Design review: a nanobody against a DUF2203 family protein from a Planctomycetota bacterium

Target, a DUF2203 family protein (the sequence may be one domain of it): MDDLNTTSEVLDVATARQRLTEVRPVVETIMHLAREARATDAQRAEAVRLGDRALENQLNSGLADKRTELQERIRELNRLGAILKDPMNGLIDFYTWAGGDMAFLCWRHGEDTIEYWHGLEDGYPGRRPVAELGEPS
Binder, the starting nanobody: QVQLAETGGGLVQPGGARTLSCAASESIDIILNQGWYRQAPGKPRELVAEIMTDGPTIYGDSLKGRFTISRDNAANTVNLQMNNLAPEDTALYYCNANVFRILGSRKYWGQGTQVTVSS

Computed backbone of the complex, before any changes:
Amino acid sequence: MDDLNTTSEVLDVATARQRLTEVRPVVETIMHLAREARATDAQRAEAVRLGDRALENQLNSGLADKRTELQERIRELNRLGAILKDPMNGLIDFYTWAGGDMAFLCWRHGEDTIEYWHGLEDGYPGRRPVAELGEPS
Amino acid sequence: QVQLAETGGGLVQPGGARTLSCAASESIDIILNQGWYRQAPGKPRELVAEIMTDGPTIYGDSLKGRFTISRDNAANTVNLQMNNLAPEDTALYYCNANVFRILGSRKYWGQGTQVTVSS
Repeated sequence: MDDLNTTSEVLDVATARQRLTEVRPVVETIMHLAREARATDAQRAEAVRLGDRALENQLNSGLADKRTELQERIRELNRLGAILKDPMNGLIDFYTWAGGDMAFLCWRHGEDTIEYWHGLEDGYPGRRPVAELGEPS
Repeated sequence: QVQLAETGGGLVQPGGARTLSCAASESIDIILNQGWYRQAPGKPRELVAEIMTDGPTIYGDSLKGRFTISRDNAANTVNLQMNNLAPEDTALYYCNANVFRILGSRKYWGQGTQVTVSS
């Protein structure tokens, strides 16, 4: 059983900014876990090179635990309407409308609030100020 | 390392239905999102549908509620049910997956499957 045709929200700037209050700590946890997973994997690769099987097994178990928690945190993010684009750098998008076309509101960890948008395939380098969305022509 | 394979394309009569499937060749570590895009000749690629980890979906504007995206976790596939197809739905349909790996996020695309609705 289980239906789960939950529709993602399409948010305006004000709503996305409000949502960011709840989203930011989840992103910070994801960033921390992702960086720890990378460090643990580097230690695991060294254990393999040295033939230290007990350490390798311990580190593999730690990586599995981090993967499980990452998945749970990503689920939490998605329920808040945010789409994780880069776990290491804390990059997320929210669906929005730009002049009748679907687009993304873009936030990267370290930015005070949501200030940018881009088209669905433009990505972070194509960001434009959100002031463009609210201005009369 | 990861490959996506689309199946289910082909020729269909107007008003017909078709299900596209996208299978991954290996287990994907952590899926951030998966989706379907399409590209008709001479047009930019456009979103058809996207599904997030454990469930939320979104659809492109032009579909008028005719398409449904779903994930079959047992088969490791993402499926697109297309109903009431019309000639304007003729396109190459691509699946994609955005995946977190320890070395960073990575987007994967399939080679595409053609859907042709006869005129």

Residues are numbered sequentially along each chain as shown. Every structure here is a computer prediction, and every change in binding is a model's estimate from such structures, not a measurement.

The site on the target combines a helical face, neighboring strands and two loop regions. In the starting design, the binder's first loop (CDR1) places Ile30 against target Arg67, Leu70 and Gln71, and Leu32 against Ile74 and Leu84. The second loop (CDR2) runs past the target's strands: Met52 sits on Asn78 and Ile83, Asp54 pairs with Arg75, Pro56 touches Ser8, Thr57 shares backbone hydrogen bonds with Thr6 and Ser8, and Ile58 rests on Tyr95 and Met102. In the third loop (CDR3), Phe100 covers Ala34, Leu70 and Pro87, Ile102 lies along Ala37, Arg38 and Asp41, and the Ser105 side chain hydrogen-bonds to the backbone of Lys85. At the framework edge, Arg45 forms a salt bridge with Glu121.

The first candidate puts phenylalanine in place of Asn33, tyrosine in place of Pro56, histidine in place of Ile58 and tyrosine in place of Ser105. It ranks far worse than the starting design, which stays the running best. The model finds no dependable placement for this binder, so there are no new contacts to read. The old ones show what is at stake: Ile58 rests on Tyr95 and Met102, Pro56 touches Ser8, Asn33 grazes the strand from Ile83 to Lys85, and Ser105 holds the Lys85 backbone. Three edits add bulk and one puts a polar ring on a greasy patch, which may be too much at once, but no single edit can be blamed.

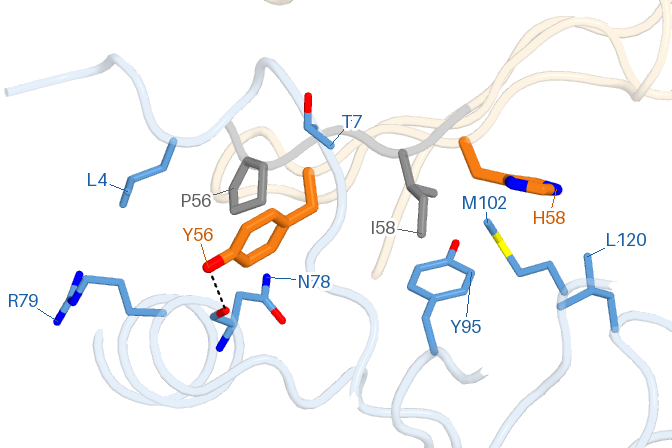
Tyrosine in place of Pro56 and histidine in place of Ile58, with the old side chains gray, the new ones orange and target residues including Asn78, Tyr95 and Met102 blue. Throughout, dashed lines are the polar contacts of just the one model drawn; a bond that most other predictions lack is treated as absent in the text.

The next candidate carries tryptophan in place of Tyr59, valine in place of Phe100 and valine in place of Ile102. It scores level with the running best, which is kept. Trp59 still only grazes Met102, now with a light touch on Thr6. Val100 gives up Ala34 and Leu70 but reaches Ile74 and Leu84 while keeping Pro87. Val102 moves onto Ala34 and Ala37, losing Arg38, Asp41 and its backbone hydrogen bond to Arg38. New contacts elsewhere, such as Ile30 on Ile74 and Leu47 on Met102, may offset those losses.

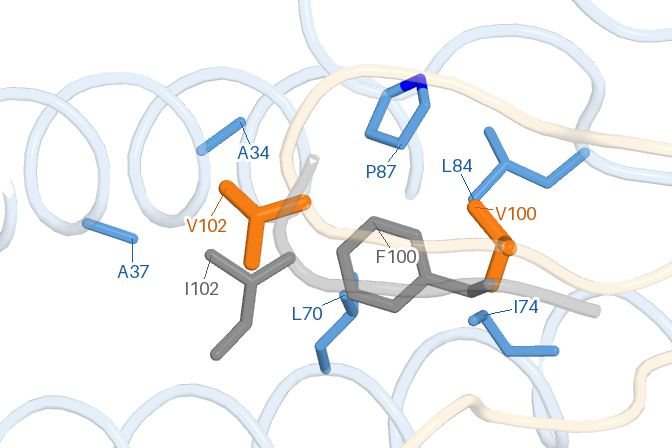
Valine in place of Phe100 and of Ile102, with the old binder laid onto the new pose, near target Ala34, Ala37, Leu70, Ile74, Leu84 and Pro87.

Another candidate has arginine in place of Asp54, asparagine in place of Gly55 and valine in place of Ile58. It is predicted to bind worse than the running best, and is dropped. Again the model offers no trustworthy pose. Asp54 had paired with target Arg75, and an arginine there sets positive charge facing positive charge, a likely contributor. Gly55 had no steady contact with the target, and Val58 is a modest trim of a side chain resting on Tyr95 and Met102, but the result belongs to the edits together.

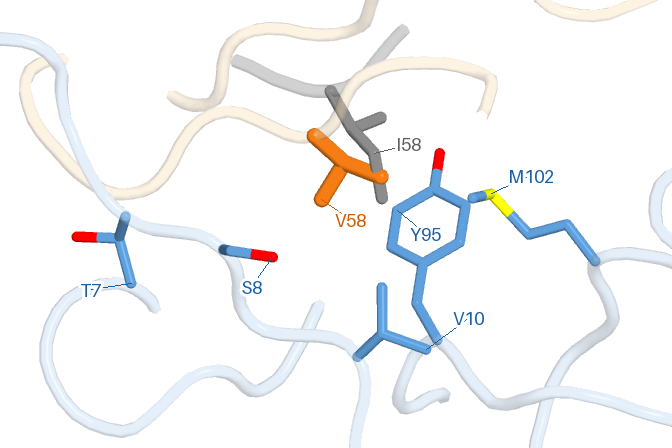
Valine in place of Ile58, near target Thr7, Ser8, Val10, Tyr95 and Met102.

Now a single edit: leucine in place of Met52. It ranks better and becomes the running best. Leu52 keeps the same partners, Asn78 and Ile83, and nearby Thr53 now touches Ile74 while Ile58 adds Ser8. Both side chains are hydrophobic and similar in size, so the contacts at position 52 don't explain the gain; the small additions beside it may contribute.

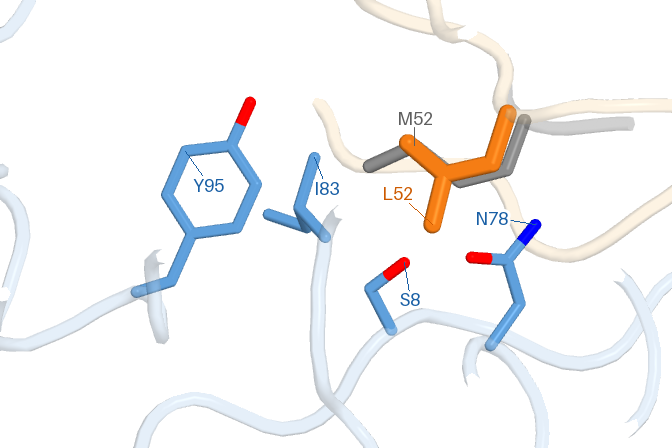
Leucine in place of Met52, near target Ser8, Asn78, Ile83 and Tyr95.

The following candidate places phenylalanine in place of Leu32, phenylalanine in place of Leu52, lysine in place of Thr53 and valine in place of Ile58. It is computed to be strongly unfavorable, far below the running best, which stands. No reliable pose emerges. In the running best, Leu32 sits on Leu84 and Pro87, Leu52 on Asn78 and Ile83, and Thr53 on Ile74. Two larger rings and a charged chain may not fit where these compact residues sit, though the edits cannot be separated.

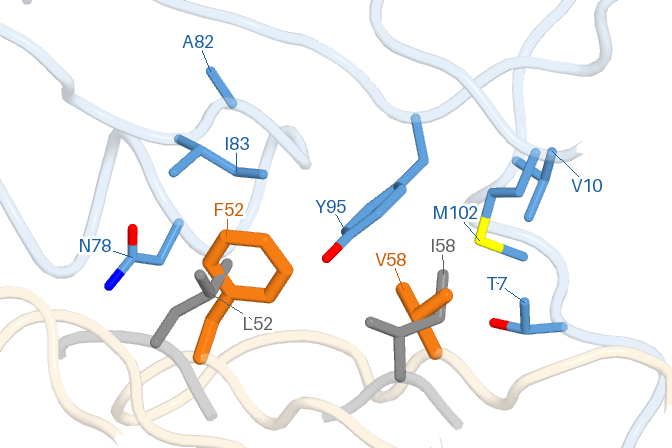
Phenylalanine in place of Leu52 and valine in place of Ile58, near target Asn78, Ala82, Ile83, Tyr95 and Met102.

Next comes leucine in place of Ile30, alone. The score is essentially unchanged, and the running best is kept. Leu30 still covers Leu70 and Gln71 but exchanges Arg67 for Ile74. The two side chains have the same size and greasiness, which fits a neutral result.

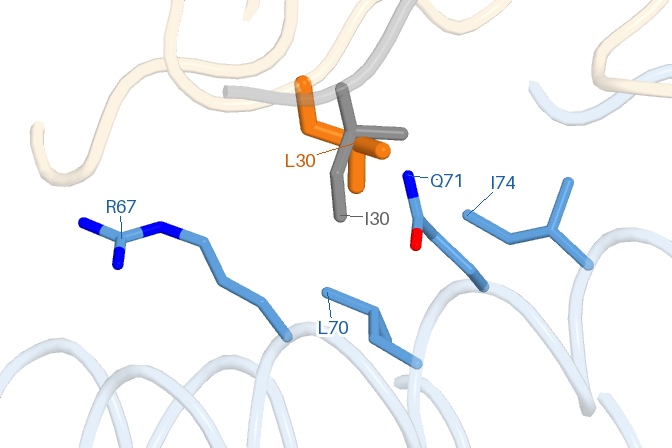
Leucine in place of Ile30, near target Arg67, Leu70, Gln71 and Ile74.

Another single edit sets glycine in place of Pro56. The modelled interface improves greatly, and this candidate becomes the running best. Pro56 had rested on Ser8 and Asn78; Gly56 makes only slight contact with Thr6 and Ser8. Meanwhile Asp54 gains contact with Asn78, including a hydrogen bond from its own backbone. A plausible reading is that the smaller residue lets the loop settle closer to Asn78, so the benefit appears next door and not at position 56 itself.

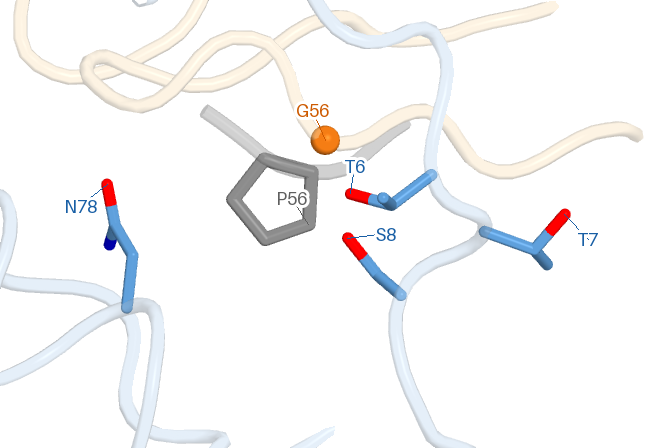
Glycine in place of Pro56, near target Thr6, Thr7, Ser8 and Asn78.

The next candidate combines alanine in place of Thr53, leucine in place of Ile102 and valine in place of Leu103. It scores above the running best and replaces it. Ala53 loses side-chain contact with Ile74 and Arg75 but keeps its backbone hydrogen bond to Asn78. Leu102 leaves Arg38, takes up Ala37 and stays on Asp41. Val103 grazes Arg38 just as Leu103 did. The hydrophobic Leu102 meeting Ala37 may help, but the three edits came together and share the credit.

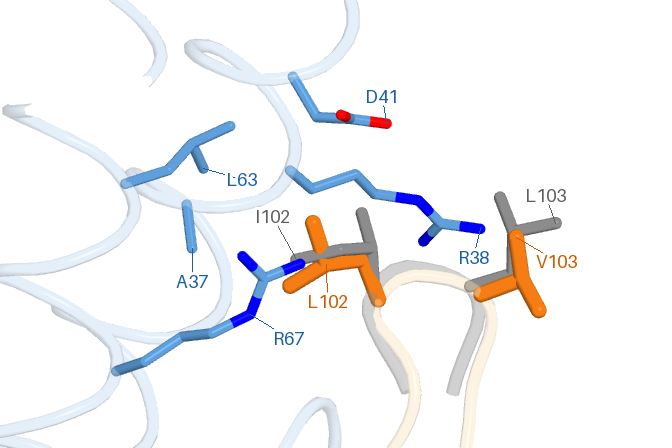
Leucine in place of Ile102 and valine in place of Leu103, near target Ala37, Arg38, Asp41, Leu63 and Arg67.

Then arginine goes in place of Ile30, valine in place of Gly56 and valine in place of Phe100. This candidate ranks far worse, so the running best is unchanged. The pose shifts. Arg30 leaves Arg67 and Leu70 and barely reaches Gln71; Val56 touches Thr6, Thr7 and Ser8; Val100 trades Ala34, Leu70 and Met88 for Leu84 while keeping Pro87. Leu32 loses Ile74 and Leu84, and Ala53 loses its bond to Asn78. Positive charge brought near target Arg67 is a likely part of the problem, though the edits are not isolated.

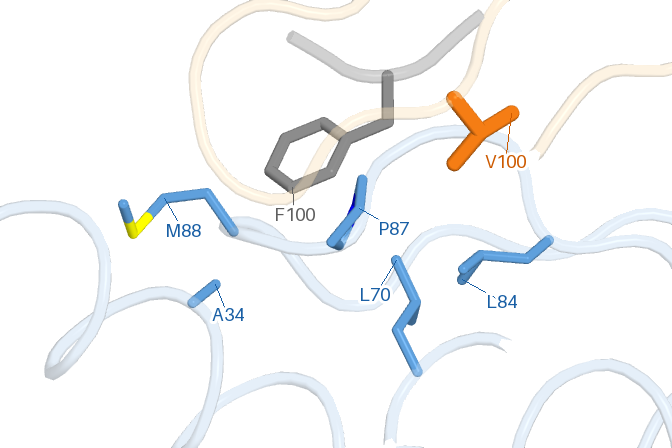
Valine in place of Phe100, near target Ala34, Leu70, Leu84, Pro87 and Met88.

Asparagine in place of Asp54 is tried by itself. It ranks about the same, and the running best stays. Asn54 keeps the contacts with Arg75 and Asn78 and the backbone hydrogen bond to Asn78, while Thr57 loses its backbone bond with Thr6. Asparagine matches aspartate in size but lacks its charge, so the negative charge appears to matter little in this pose.

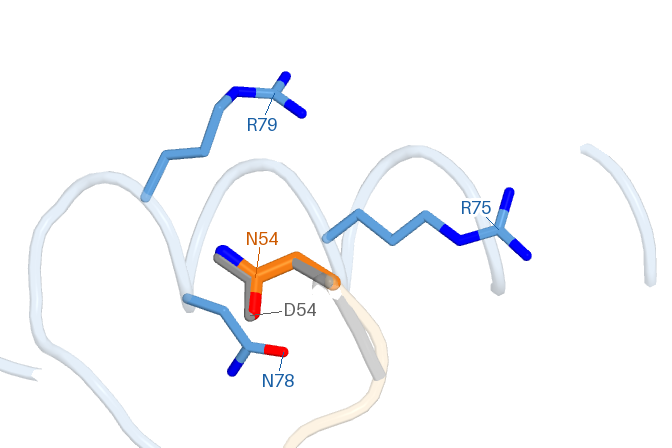
Asparagine in place of Asp54, near target Arg75, Asn78 and Arg79.

The next candidate has serine in place of Leu32, isoleucine in place of Leu52 and asparagine in place of Thr57. It is predicted to bind far worse, and the running best holds. Ser32 merely brushes Ile74 and Asn78 where Leu32 had covered Ile74 and Leu84. Ile52 keeps its partners and adds Tyr95, and Asn57 keeps both backbone bonds. Asp54 gains salt bridges with Arg75 and Arg79 but gives up Asn78, and Tyr37 loses Glu121. Swapping a greasy side chain for a small polar one at position 32 is the most visible loss, though not a proven cause.

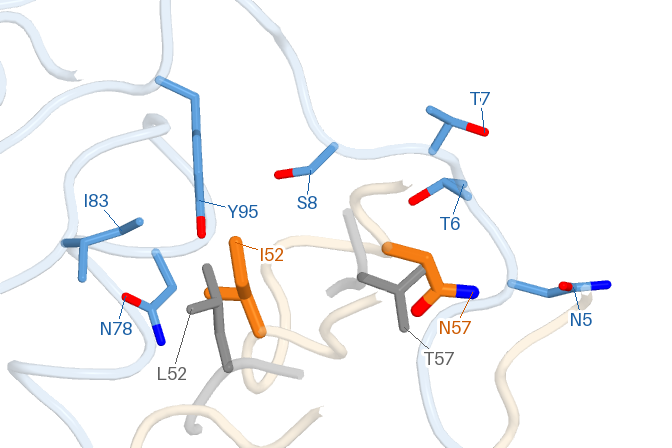
Isoleucine in place of Leu52 and asparagine in place of Thr57, near target Thr6, Ser8, Asn78, Ile83 and Tyr95.

Valine in place of Asn33 follows, again alone. The result is no real change, and the running best remains. Asn33 lightly touches Ile83, Leu84 and Lys85; Val33 touches Ile83 alone, just as lightly, while the Thr57 backbone gains a hydrogen bond to Ser8. A position with such faint contact would be expected to have little say.

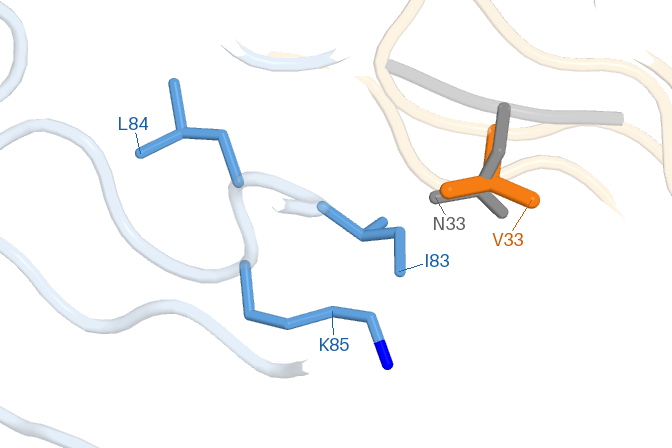
Valine in place of Asn33, near target Ile83, Leu84 and Lys85.

Leucine in place of Phe100 is the next edit. It comes out level with the running best, which is kept. Phe100 spreads over Ala34, Leu70, Pro87 and Met88, while the smaller Leu100 keeps only Pro87. The contacts alone would suggest a loss, and they do not explain why none is predicted.

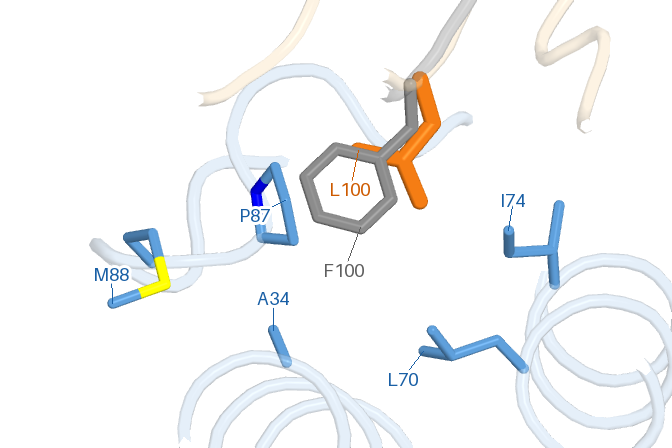
Leucine in place of Phe100, near target Ala34, Leu70, Ile74, Pro87 and Met88.

The next candidate joins valine in place of Asn33, asparagine in place of Asp54, valine in place of Ile58 and leucine in place of Asn98. It ranks better and becomes the running best. Val33 and Asn54 behave as they did alone, where each was neutral. Val58 keeps Tyr95 and Met102 but drops Ser8. Leu98 now lies against Lys85, where Asn98 had no steady contact. That new contact may help, since leucine can rest on the greasy part of a lysine chain, but Val58 or the combination could matter as well.

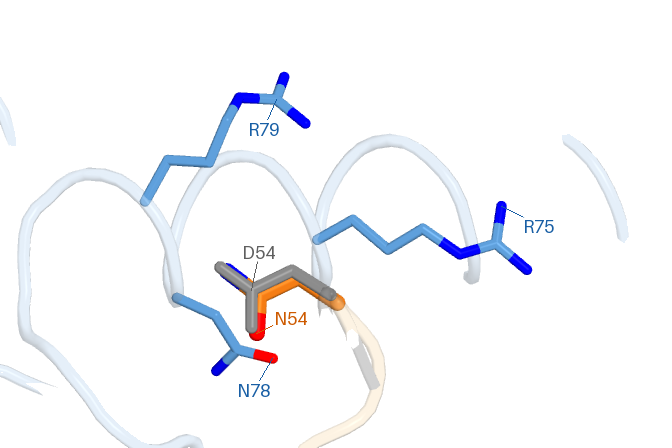
Asparagine in place of Asp54, near target Arg75, Asn78 and Arg79.

Next, leucine goes in place of Ile28, glycine in place of Leu52 and isoleucine in place of Ala53. The modelled interface deteriorates badly, and the running best is retained. Leu28 gains contact with Arg67, and Ile53 reaches Ile74 and Arg75. Against that, Gly52 has no lasting contact where Leu52 held Asn78 and Ile83, and the backbone bonds from positions 53 and 54 to Asn78 disappear. Removing the whole side chain at position 52 probably costs more than the new contacts return, though the edits came as a set.

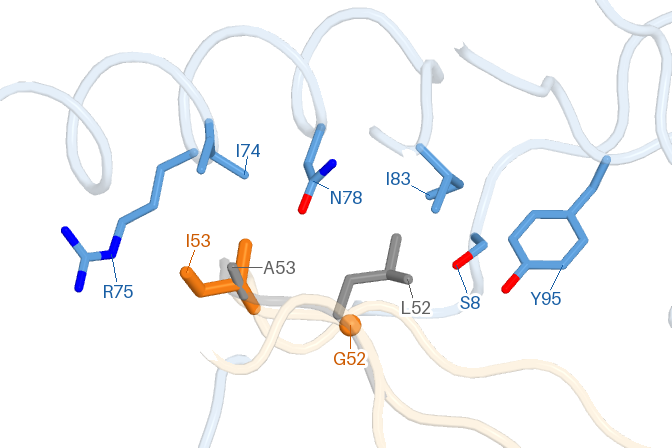
Isoleucine in place of Ala53 and glycine in place of Leu52, near target Ile74, Arg75, Asn78, Ile83 and Tyr95.

Tryptophan in place of Thr57 is tested alone. It ranks worse, and the running best stays. Thr57 makes a backbone-to-backbone bond with Ser8; Trp57 keeps it, adds backbone bonds to Thr6 and Thr7, and spreads over Leu4, Asn5, Thr6 and Thr7. The contacts grow while the prediction falls, so they do not explain the result.

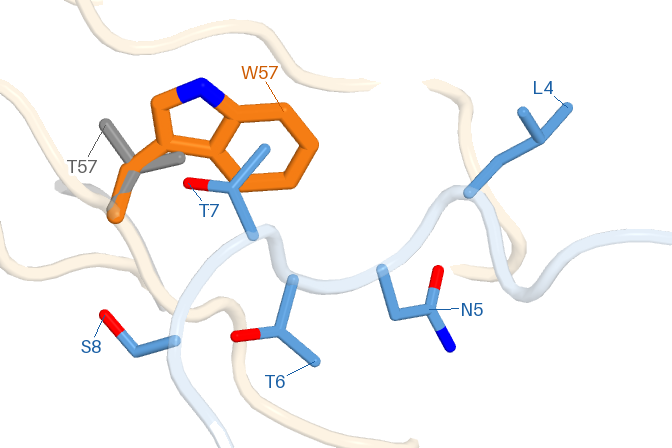
Tryptophan in place of Thr57, near target Leu4, Asn5, Thr6, Thr7 and Ser8.

Another candidate carries arginine in place of Ile30, serine in place of Gly55, valine in place of Thr57 and tyrosine in place of Ser105. It scores far below the running best, which is unchanged. No credible pose comes back. Ile30 had covered Arg67, Leu70 and Gln71, and Ser105 had held the Lys85 backbone. Arginine facing Arg67 is again a plausible contributor, but the edits cannot be told apart.

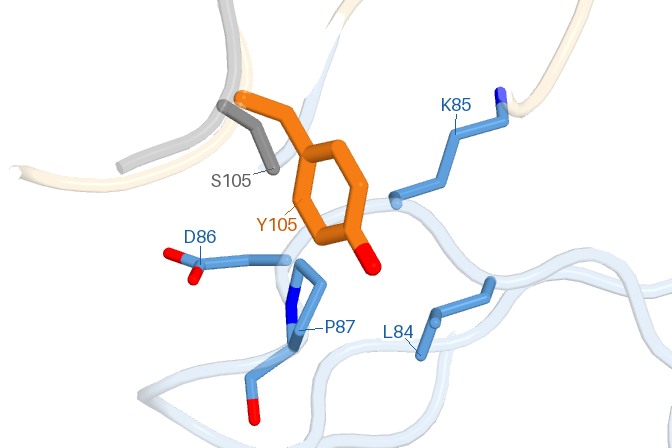
Tyrosine in place of Ser105, with the variant laid onto the earlier design's pose, near target Leu84, Lys85, Asp86 and Pro87.

The overall best is therefore the candidate that brought in Val33, Asn54, Val58 and Leu98, on top of the earlier Leu52, Gly56, Ala53, Leu102 and Val103. It ranks far better than the starting design, and its interface is predicted with confidence.
Final design: QVQLAETGGGLVQPGGARTLSCAASESIDIILVQGWYRQAPGKPRELVAEILANGGTVYGDSLKGRFTISRDNAANTVNLQMNNLAPEDTALYYCNALVFRLVGSRKYWGQGTQVTVSS

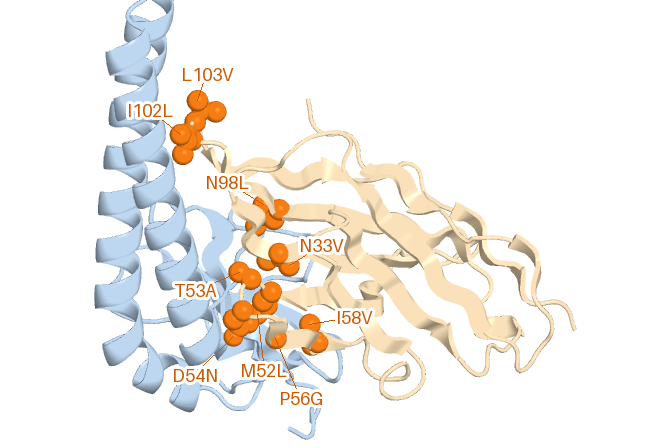
The whole final complex, with the target pale blue, the binder pale orange and the side chains that differ from the start shown as orange spheres.

What this target wants from a binder, as far as the predictions go, is a compact, mostly greasy surface with a close-fitting second loop. At position 30 they favor isoleucine or leucine over target Leu70 and Gln71; both candidates with arginine there, near Arg67, do far worse, always alongside other edits. At position 32 they favor keeping leucine against Ile74 and Leu84, since the sets containing phenylalanine or serine fail.

In the second loop, leucine at 52, over Asn78 and Ile83, is the clearest choice: it improves on methionine by itself, while phenylalanine, isoleucine and glycine appear only in losing sets. Glycine at 56 has the strongest support, with a large gain on its own; tyrosine and valine there belong to sets that do far worse. Alanine at 53 suits the backbone bond to Asn78, and asparagine serves as well as aspartate at 54, whereas arginine near Arg75 looks unwise. At 58, valine is acceptable over Tyr95 and Met102, though its own effect is unresolved. Threonine at 57 is best left alone, as tryptophan is predicted to hurt despite its added contacts.

In the third loop, position 100 tolerates phenylalanine or leucine, leucine at 102 sits well by Ala37, and leucine at 98 is a promising partner for Lys85, though neither of the last two was tested alone. Serine at 105 should keep its bond to the Lys85 backbone; tyrosine there appears only in candidates without a credible pose. Overall, the predictions favor small, well-fitted changes and caution against bulk in the second loop, positive charge near the target's arginines, and judging an edit by how much surface it touches.